# Mutating a minibinder against a Rhizobium DUF7674 protein

The target is a DUF7674 domain-containing protein from Rhizobium.

Target sequence: MSKDKTNQSSFEFDRSNMFEPLLEADPSFCGMWESFKRTYESDDDELPNYIALAELARHLVQNLETGNTNRFSAVFDVVERWHLTGDPYVKETATIGLLEDLQNTRLHRNTRPEDFLSWLQPETRIWWVKVQEFWTTGKLIR

Starting binder sequence: MSKYEELKELVKKAAEAVKNKDKEKFKELLEEAKGDPEKKEAAILYLSSKVRAELGFIDPSPEIIEVLKEFRKAVEDAL

The predicted pose of the binder on its target:
């Protein structure tokens, strides 16, 4: 069972609002976000944001591969904020959902995961390395 | 059962397959996650990420880490 590592302070982001700044940073994702909501909307359950993050990872890799990186600075500013001020769910999904998917070499055709490094801000970069370490050494992602 | 409910059930089965070191069962579950062809890769990534989230908060033994590496390779091969 996951441990809650945060203090009692309120969070800027939770699962219900985490995509709001992302859509402002990269409006070209709006169509995929609306399609995701339409597909997975449920009266009884919260949206499965891991799916939206998988879509986002594919979107970002596609943009990397075609050189459409003009929004990446803004996008990765949002990702940094997810890691700094998100609740436990947002922090988990930002790392395991987004960063791990960006590291999946099967999503890349003529680019490599390391091509994202120059846009990663300090906290995001720490978690990027922790994902790599988990797969090589078994160190828990905390 | 909604599409989201189906994915939640798949995640539970996939996590059990990993705990049981049942690579073939995990591969079967990845094939089941290939529902809509336009979204199959997203569904596979979701299943992989969510299984990782369910298991990554347990302090895993080196044996479990090696099993997770095998399942990560299976996910990569399915993409």
């Amino acid at each position: 069972m996951s441990k809650d590592k945060t203090n009692q302070s309120s969070f800027e982001f939770d699962r219900s609002n985490m995509f709001e700044p992302l859509l402002e940073a990269d409006p070209s994702f709006c169509g995929m976000w609306e399609s995701f909501k339409r597909t997975y909307e449920s009266d009884d359950d919260e949206l499965p944001n891991y799916i939206a993050l998988a879509e986002l990872a594919r979107h970002l890799v596609q943009n990397l591969e075609t050189g459409n990186t003009n929004r990446f600075s803004a996008v990765f500013d949002v990702v940094e904020r997810w890691h700094l001020t998100g609740d436990p769910y947002v922090k988990e999904t930002a790392t395991i959902g987004l960063l791990e998917d960006l590291q999946n070499t099967r999503l890349h055709r003529n680019t490599r995961p390391e091509d994202f490094l120059s846009w990663l801000q300090p906290e995001t970069r720490i978690w990027w390395v922790k994902v790599q370490e988990f797969w090589t050494t078994g160190k828990l992602i905390r | 059962m909604s599409k989201y409910e189906e994915l939640k059930e798949l995640v539970k089965k996939a996590a059990e397959a990993v705990k049981n070191k049942d690579k073939e069962k995990f591969k079967e579950l990845l094939e089941e996650a290939k529902g809509d062809p336009e979204k199959k890769e997203a569904a596979i990534l979701y299943l992989s990420s969510k299984v990782r989230a369910e298991l990554g908060f347990i302090d895993p033994s080196p044996e479990i880490i090696e099993v997770l590496k095998e399942f990560r390779k299976a996910v990569e091969d399915a993409l």

Every gain, loss and tie described here, like every structure, is a computational estimate rather than a measurement.

## 1. S49P

Problem: What happens when S49, in the binder's third helix, becomes proline?

Solution: S49P is strongly disfavored by the calculation, so the starting design remains the parent, the best design so far. The serine rests against target Y50, whereas the proline variant cannot be placed reliably on the target. Proline lacks the backbone NH that a helix uses for hydrogen bonding, so it probably distorts this one.

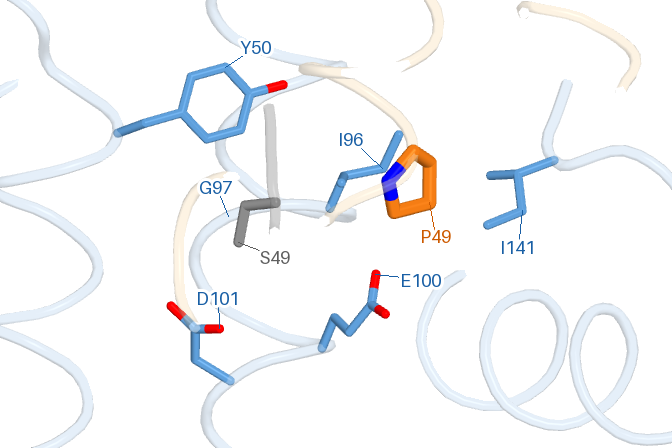
S49P laid onto the parent's pose near target Y50, I96 and D101, with the old side chain gray, the new one orange and target residues blue. The close-ups each come from a single predicted structure, whose polar contacts are dashed; some don't hold up in repeat predictions, and the text doesn't count them.

## 2. R72W

Problem: How does tryptophan fare in place of R72, in the binder's fourth helix?

Solution: R72W ranks lower than the parent and is dropped. The arginine lies against target W135, but the variant's binding geometry is uncertain. Pairing two tryptophans may sound attractive, yet a rigid double ring may not fit where a flexible chain does.

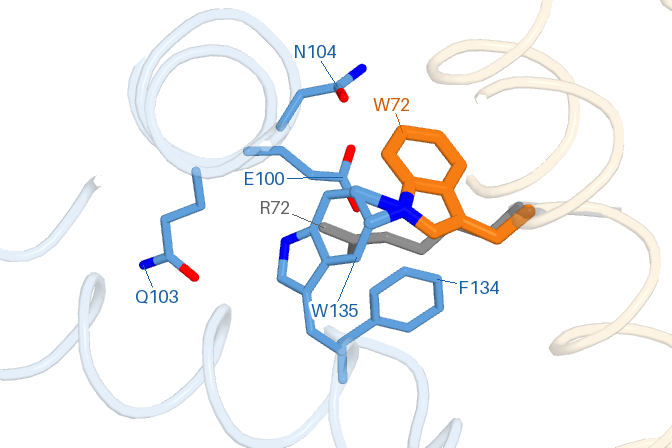
R72W with target E100, N104, F134 and W135.

## 3. A42S

Problem: What does a hydroxyl group do at binder position 42, in the third helix?

Solution: A42S is favored and becomes the new parent. Alanine simply touches target E55. Serine keeps that contact and forms hydrogen bonds to target E55 and R58, which suggests that a small polar group suits this charged patch. The gain comes despite two contacts lost elsewhere, binder Y46 with target P48 and binder L68 with target W135.

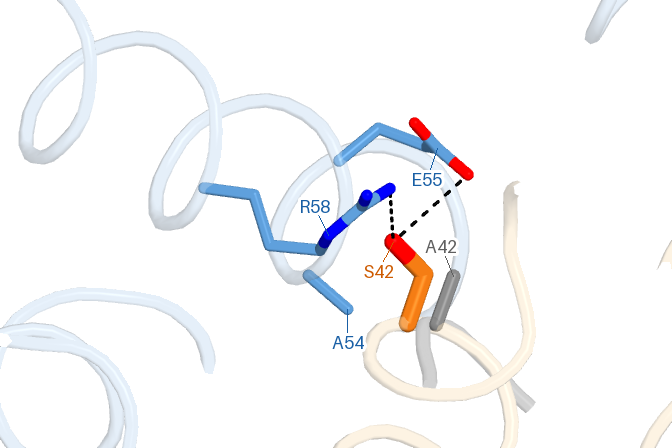
A42S beside target A54, E55 and R58.

## 4. L7F

Problem: How does the binder's first helix take to phenylalanine in place of L7?

Solution: The calculation disfavors L7F, and leucine stays. In the parent, leucine meets target Y40, while phenylalanine reaches both Y40 and I51 of the target. The contacts do not explain the decline, but they show that touching more of the target need not improve a design.

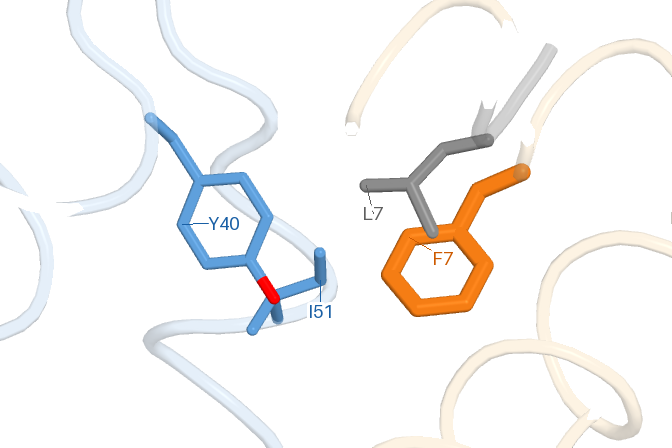
L7F next to target Y40 and I51.

## 5. L45N

Problem: What follows when L45, in the binder's third helix, becomes a polar asparagine?

Solution: L45N ranks far lower and is discarded. Leucine nestles among target A54, R58, D101 and L107, and with asparagine no dependable binding arrangement emerges. Although two of those neighbors are charged, the site seems to need a nonpolar side chain against its carbon-rich surfaces.

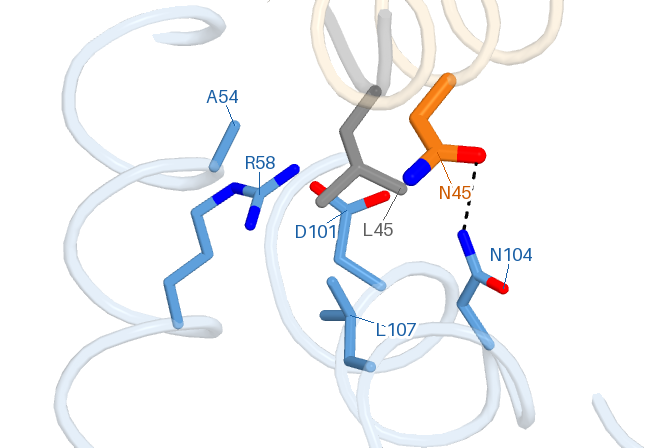
L45N among target A54, R58, D101 and L107.

## 6. S42R

Problem: What if the binder's S42 gives way to a long, positively charged arginine?

Solution: S42R is heavily disfavored, so serine is retained. Serine hydrogen-bonds to target E55 and R58, while the arginine variant has no well-defined position on the target. Arginine could in principle pair with target E55, but it is probably too large here and may be repelled by target R58.

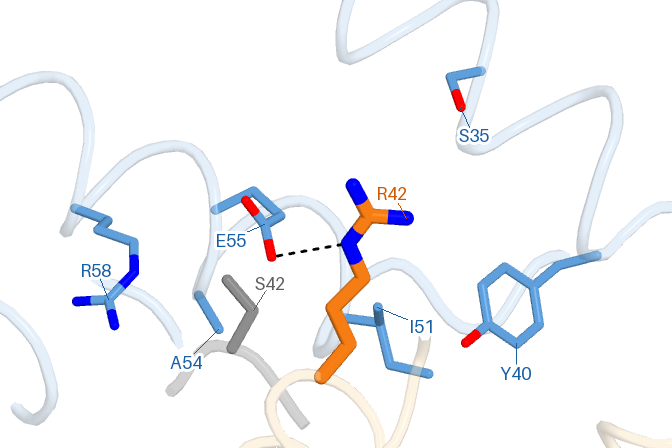
S42R with target Y40, I51, E55 and R58.

## 7. A53G

Problem: What comes of trimming A53, in the binder's third helix, to glycine?

Solution: A53G ranks below the parent and is set aside. Alanine only grazes target Y50, E92 and I96, and glycine keeps just a faint contact with E92. The methyl group may fill a small space, and glycine's flexibility may also make the helix less stable.

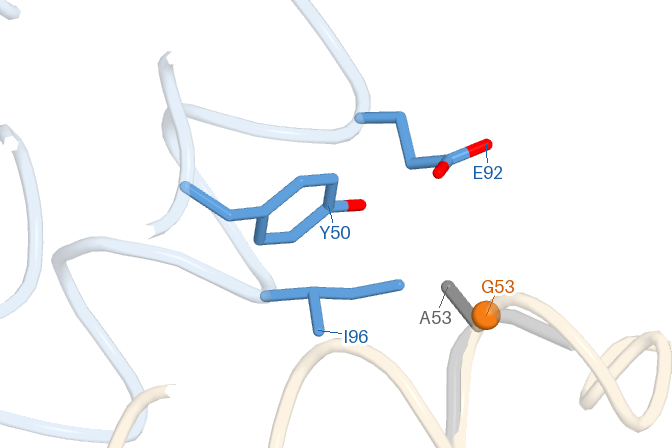
A53G near target Y50, E92 and I96.

## 8. R52F

Problem: How does the design respond when R52, in the binder's third helix, becomes phenylalanine?

Solution: R52F ranks higher and is carried forward alongside A42S. Arginine contacts target E100, F134 and W135, forming a salt bridge with E100. Phenylalanine gives up the bridge but still touches all three, and adds target I96 and I141. These surroundings are largely hydrophobic, so burying a ring is plausibly worth more than the charge pair.

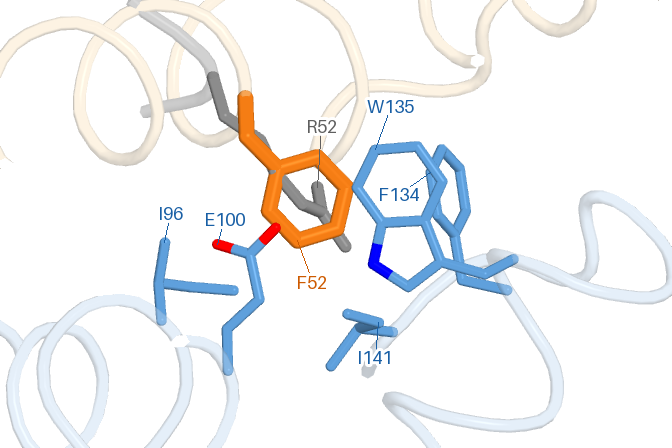
R52F among target I96, E100, F134, W135 and I141.

## 9. K69M

Problem: What is the effect of swapping K69, in the binder's fourth helix, for uncharged methionine?

Solution: K69M is disfavored by the calculation, leaving the parent as it is. Both side chains lean on target W135, and the variant adds a contact between binder L68 and target F134. Nothing in these contacts accounts for the lower rank.

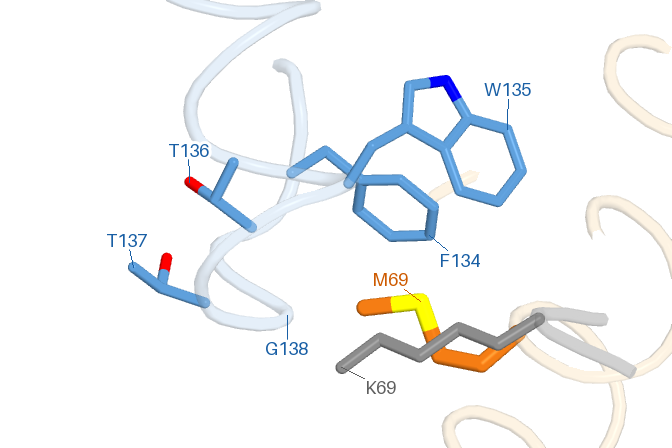
K69M beside the target stretch from F134 to G138.

## 10. I58E

Problem: What happens when I58, in a binder loop, becomes glutamate?

Solution: The calculation favors I58E, and it joins the parent. Neither residue makes lasting contact with the target, although binder L68 regains its contact with target W135. Glutamate may suit a water-exposed loop better than isoleucine does, but no direct interaction explains the gain.

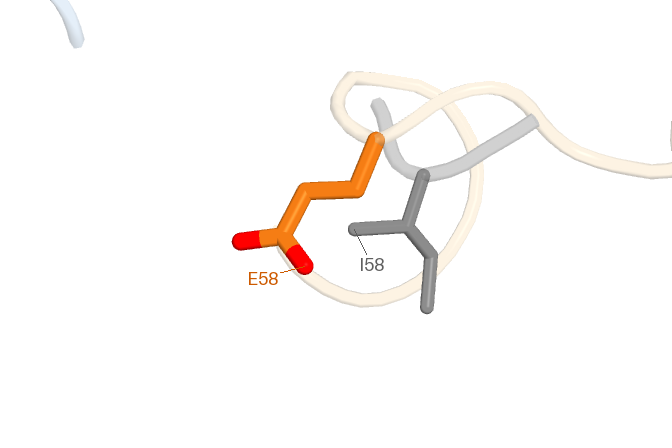
I58E, with no target residue close enough to be drawn.

## 11. A53V

Problem: How does a branched valine compare with alanine at binder position 53?

Solution: A53V ranks far below the parent, and alanine stays. Valine turns light touches on target Y50, E92 and I96 into full contacts. Meanwhile, binder F52 loses target E100 and binder L68 loses target W135. The extra bulk may wedge the surfaces apart, and valine is also a poorer helix former. Taken with the glycine result, this suggests a space about the size of alanine.

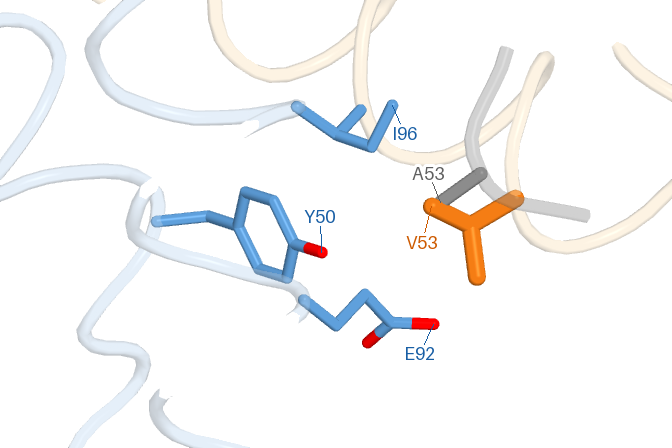
A53V with target Y50, E92 and I96.

## 12. E38K

Problem: What does reversing the charge of E38, in a binder loop, do?

Solution: E38K ranks about level with the parent and is not adopted. Glutamate and lysine each just brush target R58. The position is probably too peripheral for its charge to matter much.

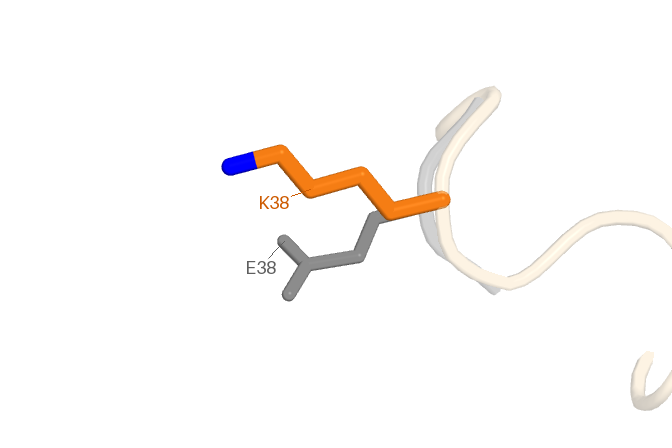
E38K, with no target residue near enough to appear.

## 13. L45F

Problem: How does a larger hydrophobic residue, phenylalanine, fare at binder position 45?

Solution: The calculation strongly disfavors L45F, so leucine is kept. The ring retains leucine's target neighbors, A54, R58, D101 and L107, and adds N104. Elsewhere, binder S49 loses its hydrogen bond to the backbone of target I96, binder L68 leaves target W135, and binder D77 loses its salt bridge with target R106. An oversized side chain may be shifting the binder at the expense of these other interactions.

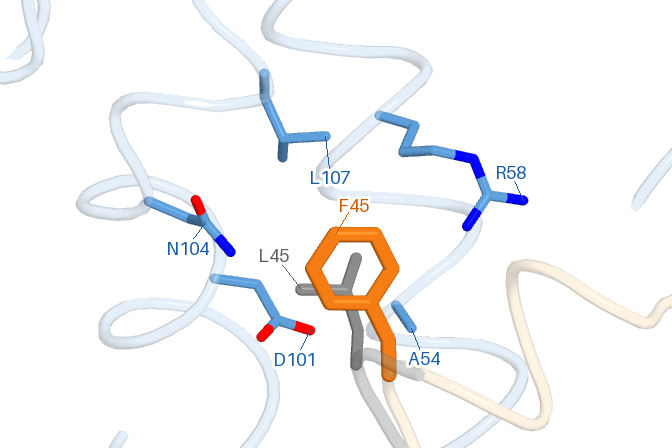
L45F among target A54, R58, D101, N104 and L107.

## 14. L45D

Problem: What about a negatively charged aspartate in place of the binder's L45?

Solution: L45D ranks much lower and is left behind. Leucine's seat among target A54, R58, D101 and L107 gives way to a complex too uncertain to interpret. Aspartate might pair with target R58, but it would also sit near the like charge of target D101. As with asparagine, the loss of hydrophobic packing is a likely cause.

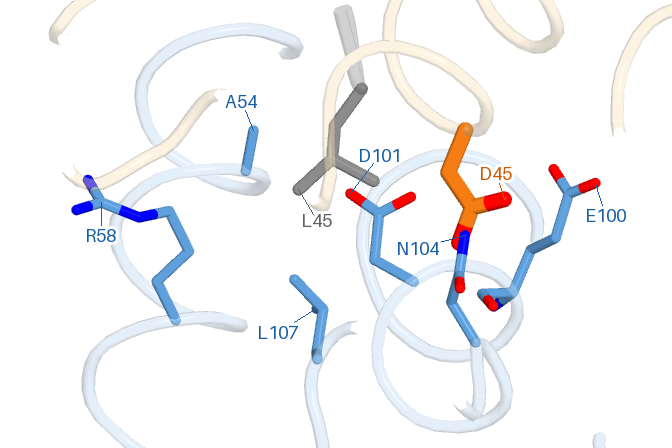
L45D laid onto the parent's pose near target A54, R58, D101 and L107.

## 15. Y46W

Problem: What changes when Y46, in the binder's third helix, becomes tryptophan?

Solution: Y46W is disfavored, and tyrosine remains. Both rings sit against target Y50 and I51, so the larger one finds no new partner. Its shape or the missing hydroxyl could matter, but the contacts leave the cause open.

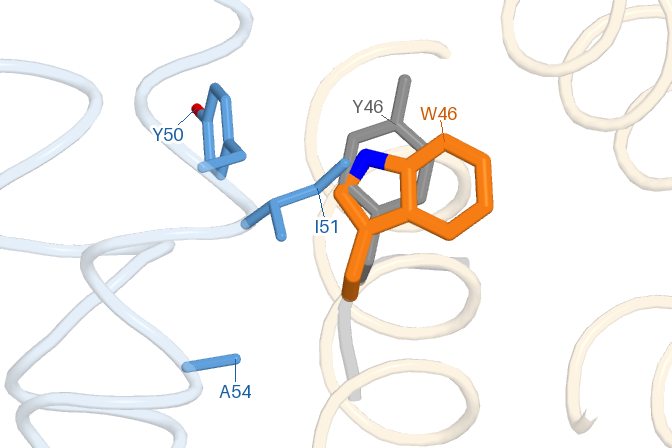
Y46W beside target Y50, I51 and A54.

## 16. F57Y

Problem: What is the effect of adding a hydroxyl to F57, in a binder loop?

Solution: F57Y ranks higher and enters the parent. Phenylalanine touches target I96 and I141. Tyrosine keeps both, reaches target E92 and R142, and hydrogen-bonds to R142. Preserving the ring's packing while adding a polar link probably explains the gain. It comes even though binder D59 loses contact with target L140 and binder K73 now lies near the like-charged target R106.

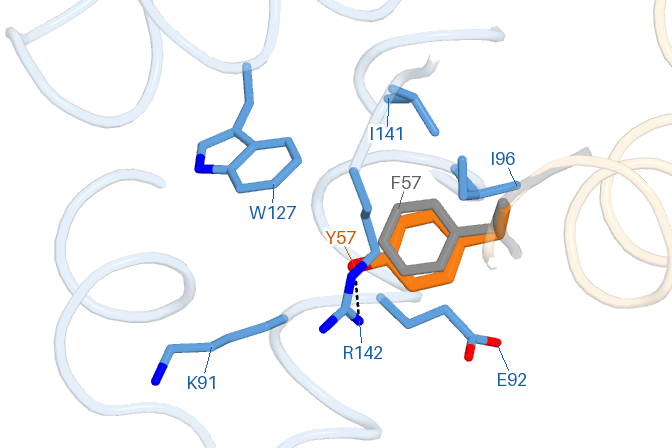
F57Y with target E92, I96, I141 and R142.

## 17. K69M

Problem: How does the binder mutation K69M fare now that the parent also carries I58E and F57Y?

Solution: This time K69M is roughly neutral, and the parent keeps its lysine. Lysine contacts target W135, while methionine also extends to target T137 and G138. The same mutation ranks lower in an earlier parent, so its effect may depend on the surrounding sequence. In neither case do added contacts bring a gain.

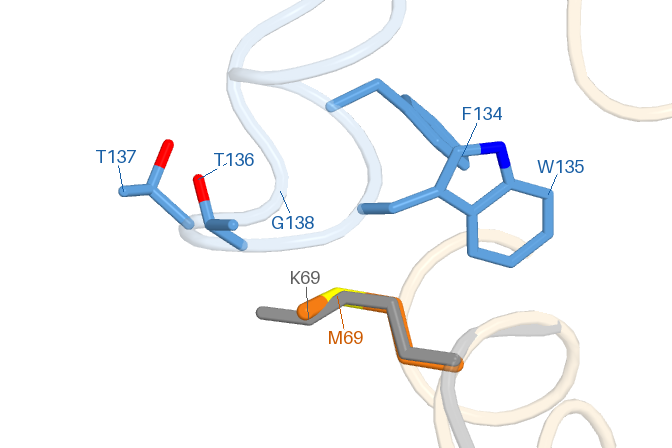
K69M near target W135, T137 and G138.

## What this target wants from a binder

The best design carries A42S, R52F, F57Y and I58E. It ranks far higher than the starting design, and its interface is predicted with confidence.

Final binder sequence: MSKYEELKELVKKAAEAVKNKDKEKFKELLEEAKGDPEKKESAILYLSSKVFAELGYEDPSPEIIEVLKEFRKAVEDAL

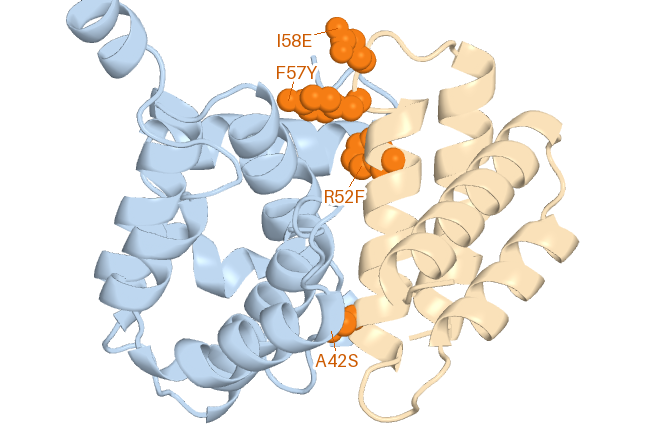
The whole final complex, with the target pale blue, the binder pale orange and the side chains that differ from the start as orange spheres.

The binder's third helix carries the center of the modelled interface. Here the predictions favor a small hydrogen-bonding serine at 42, facing target E55 and R58, and leucine at 45, against target A54, D101 and L107. They prefer tyrosine to tryptophan at 46, over target Y50 and I51, and phenylalanine to arginine at 52, among target I96, F134, W135 and I141. Binder S49 hydrogen-bonds to target D101 and the backbone of target I96, and alanine is the preferred residue of those tried at binder position 53.

In the binder loop that follows, the predictions favor tyrosine at 57, which combines packing with a hydrogen bond to target R142, and glutamate at 58, which has no steady partner. On the flanks, they support keeping binder L7 against target Y40 and I51, and binder K69 and R72 against target W135. Modelled salt bridges also join binder K8, E41 and D77 to target D45, R58 and R106, respectively, though no variant mutates those binder residues.

The calculation objects most to proline at binder position 49, asparagine or aspartate at 45, and the bulk of arginine at 42, phenylalanine at 45 or valine at 53. Overall, the predictions favor an intact central helix with closely fitting side chains, and hydroxyl groups where the target offers a hydrogen-bond partner.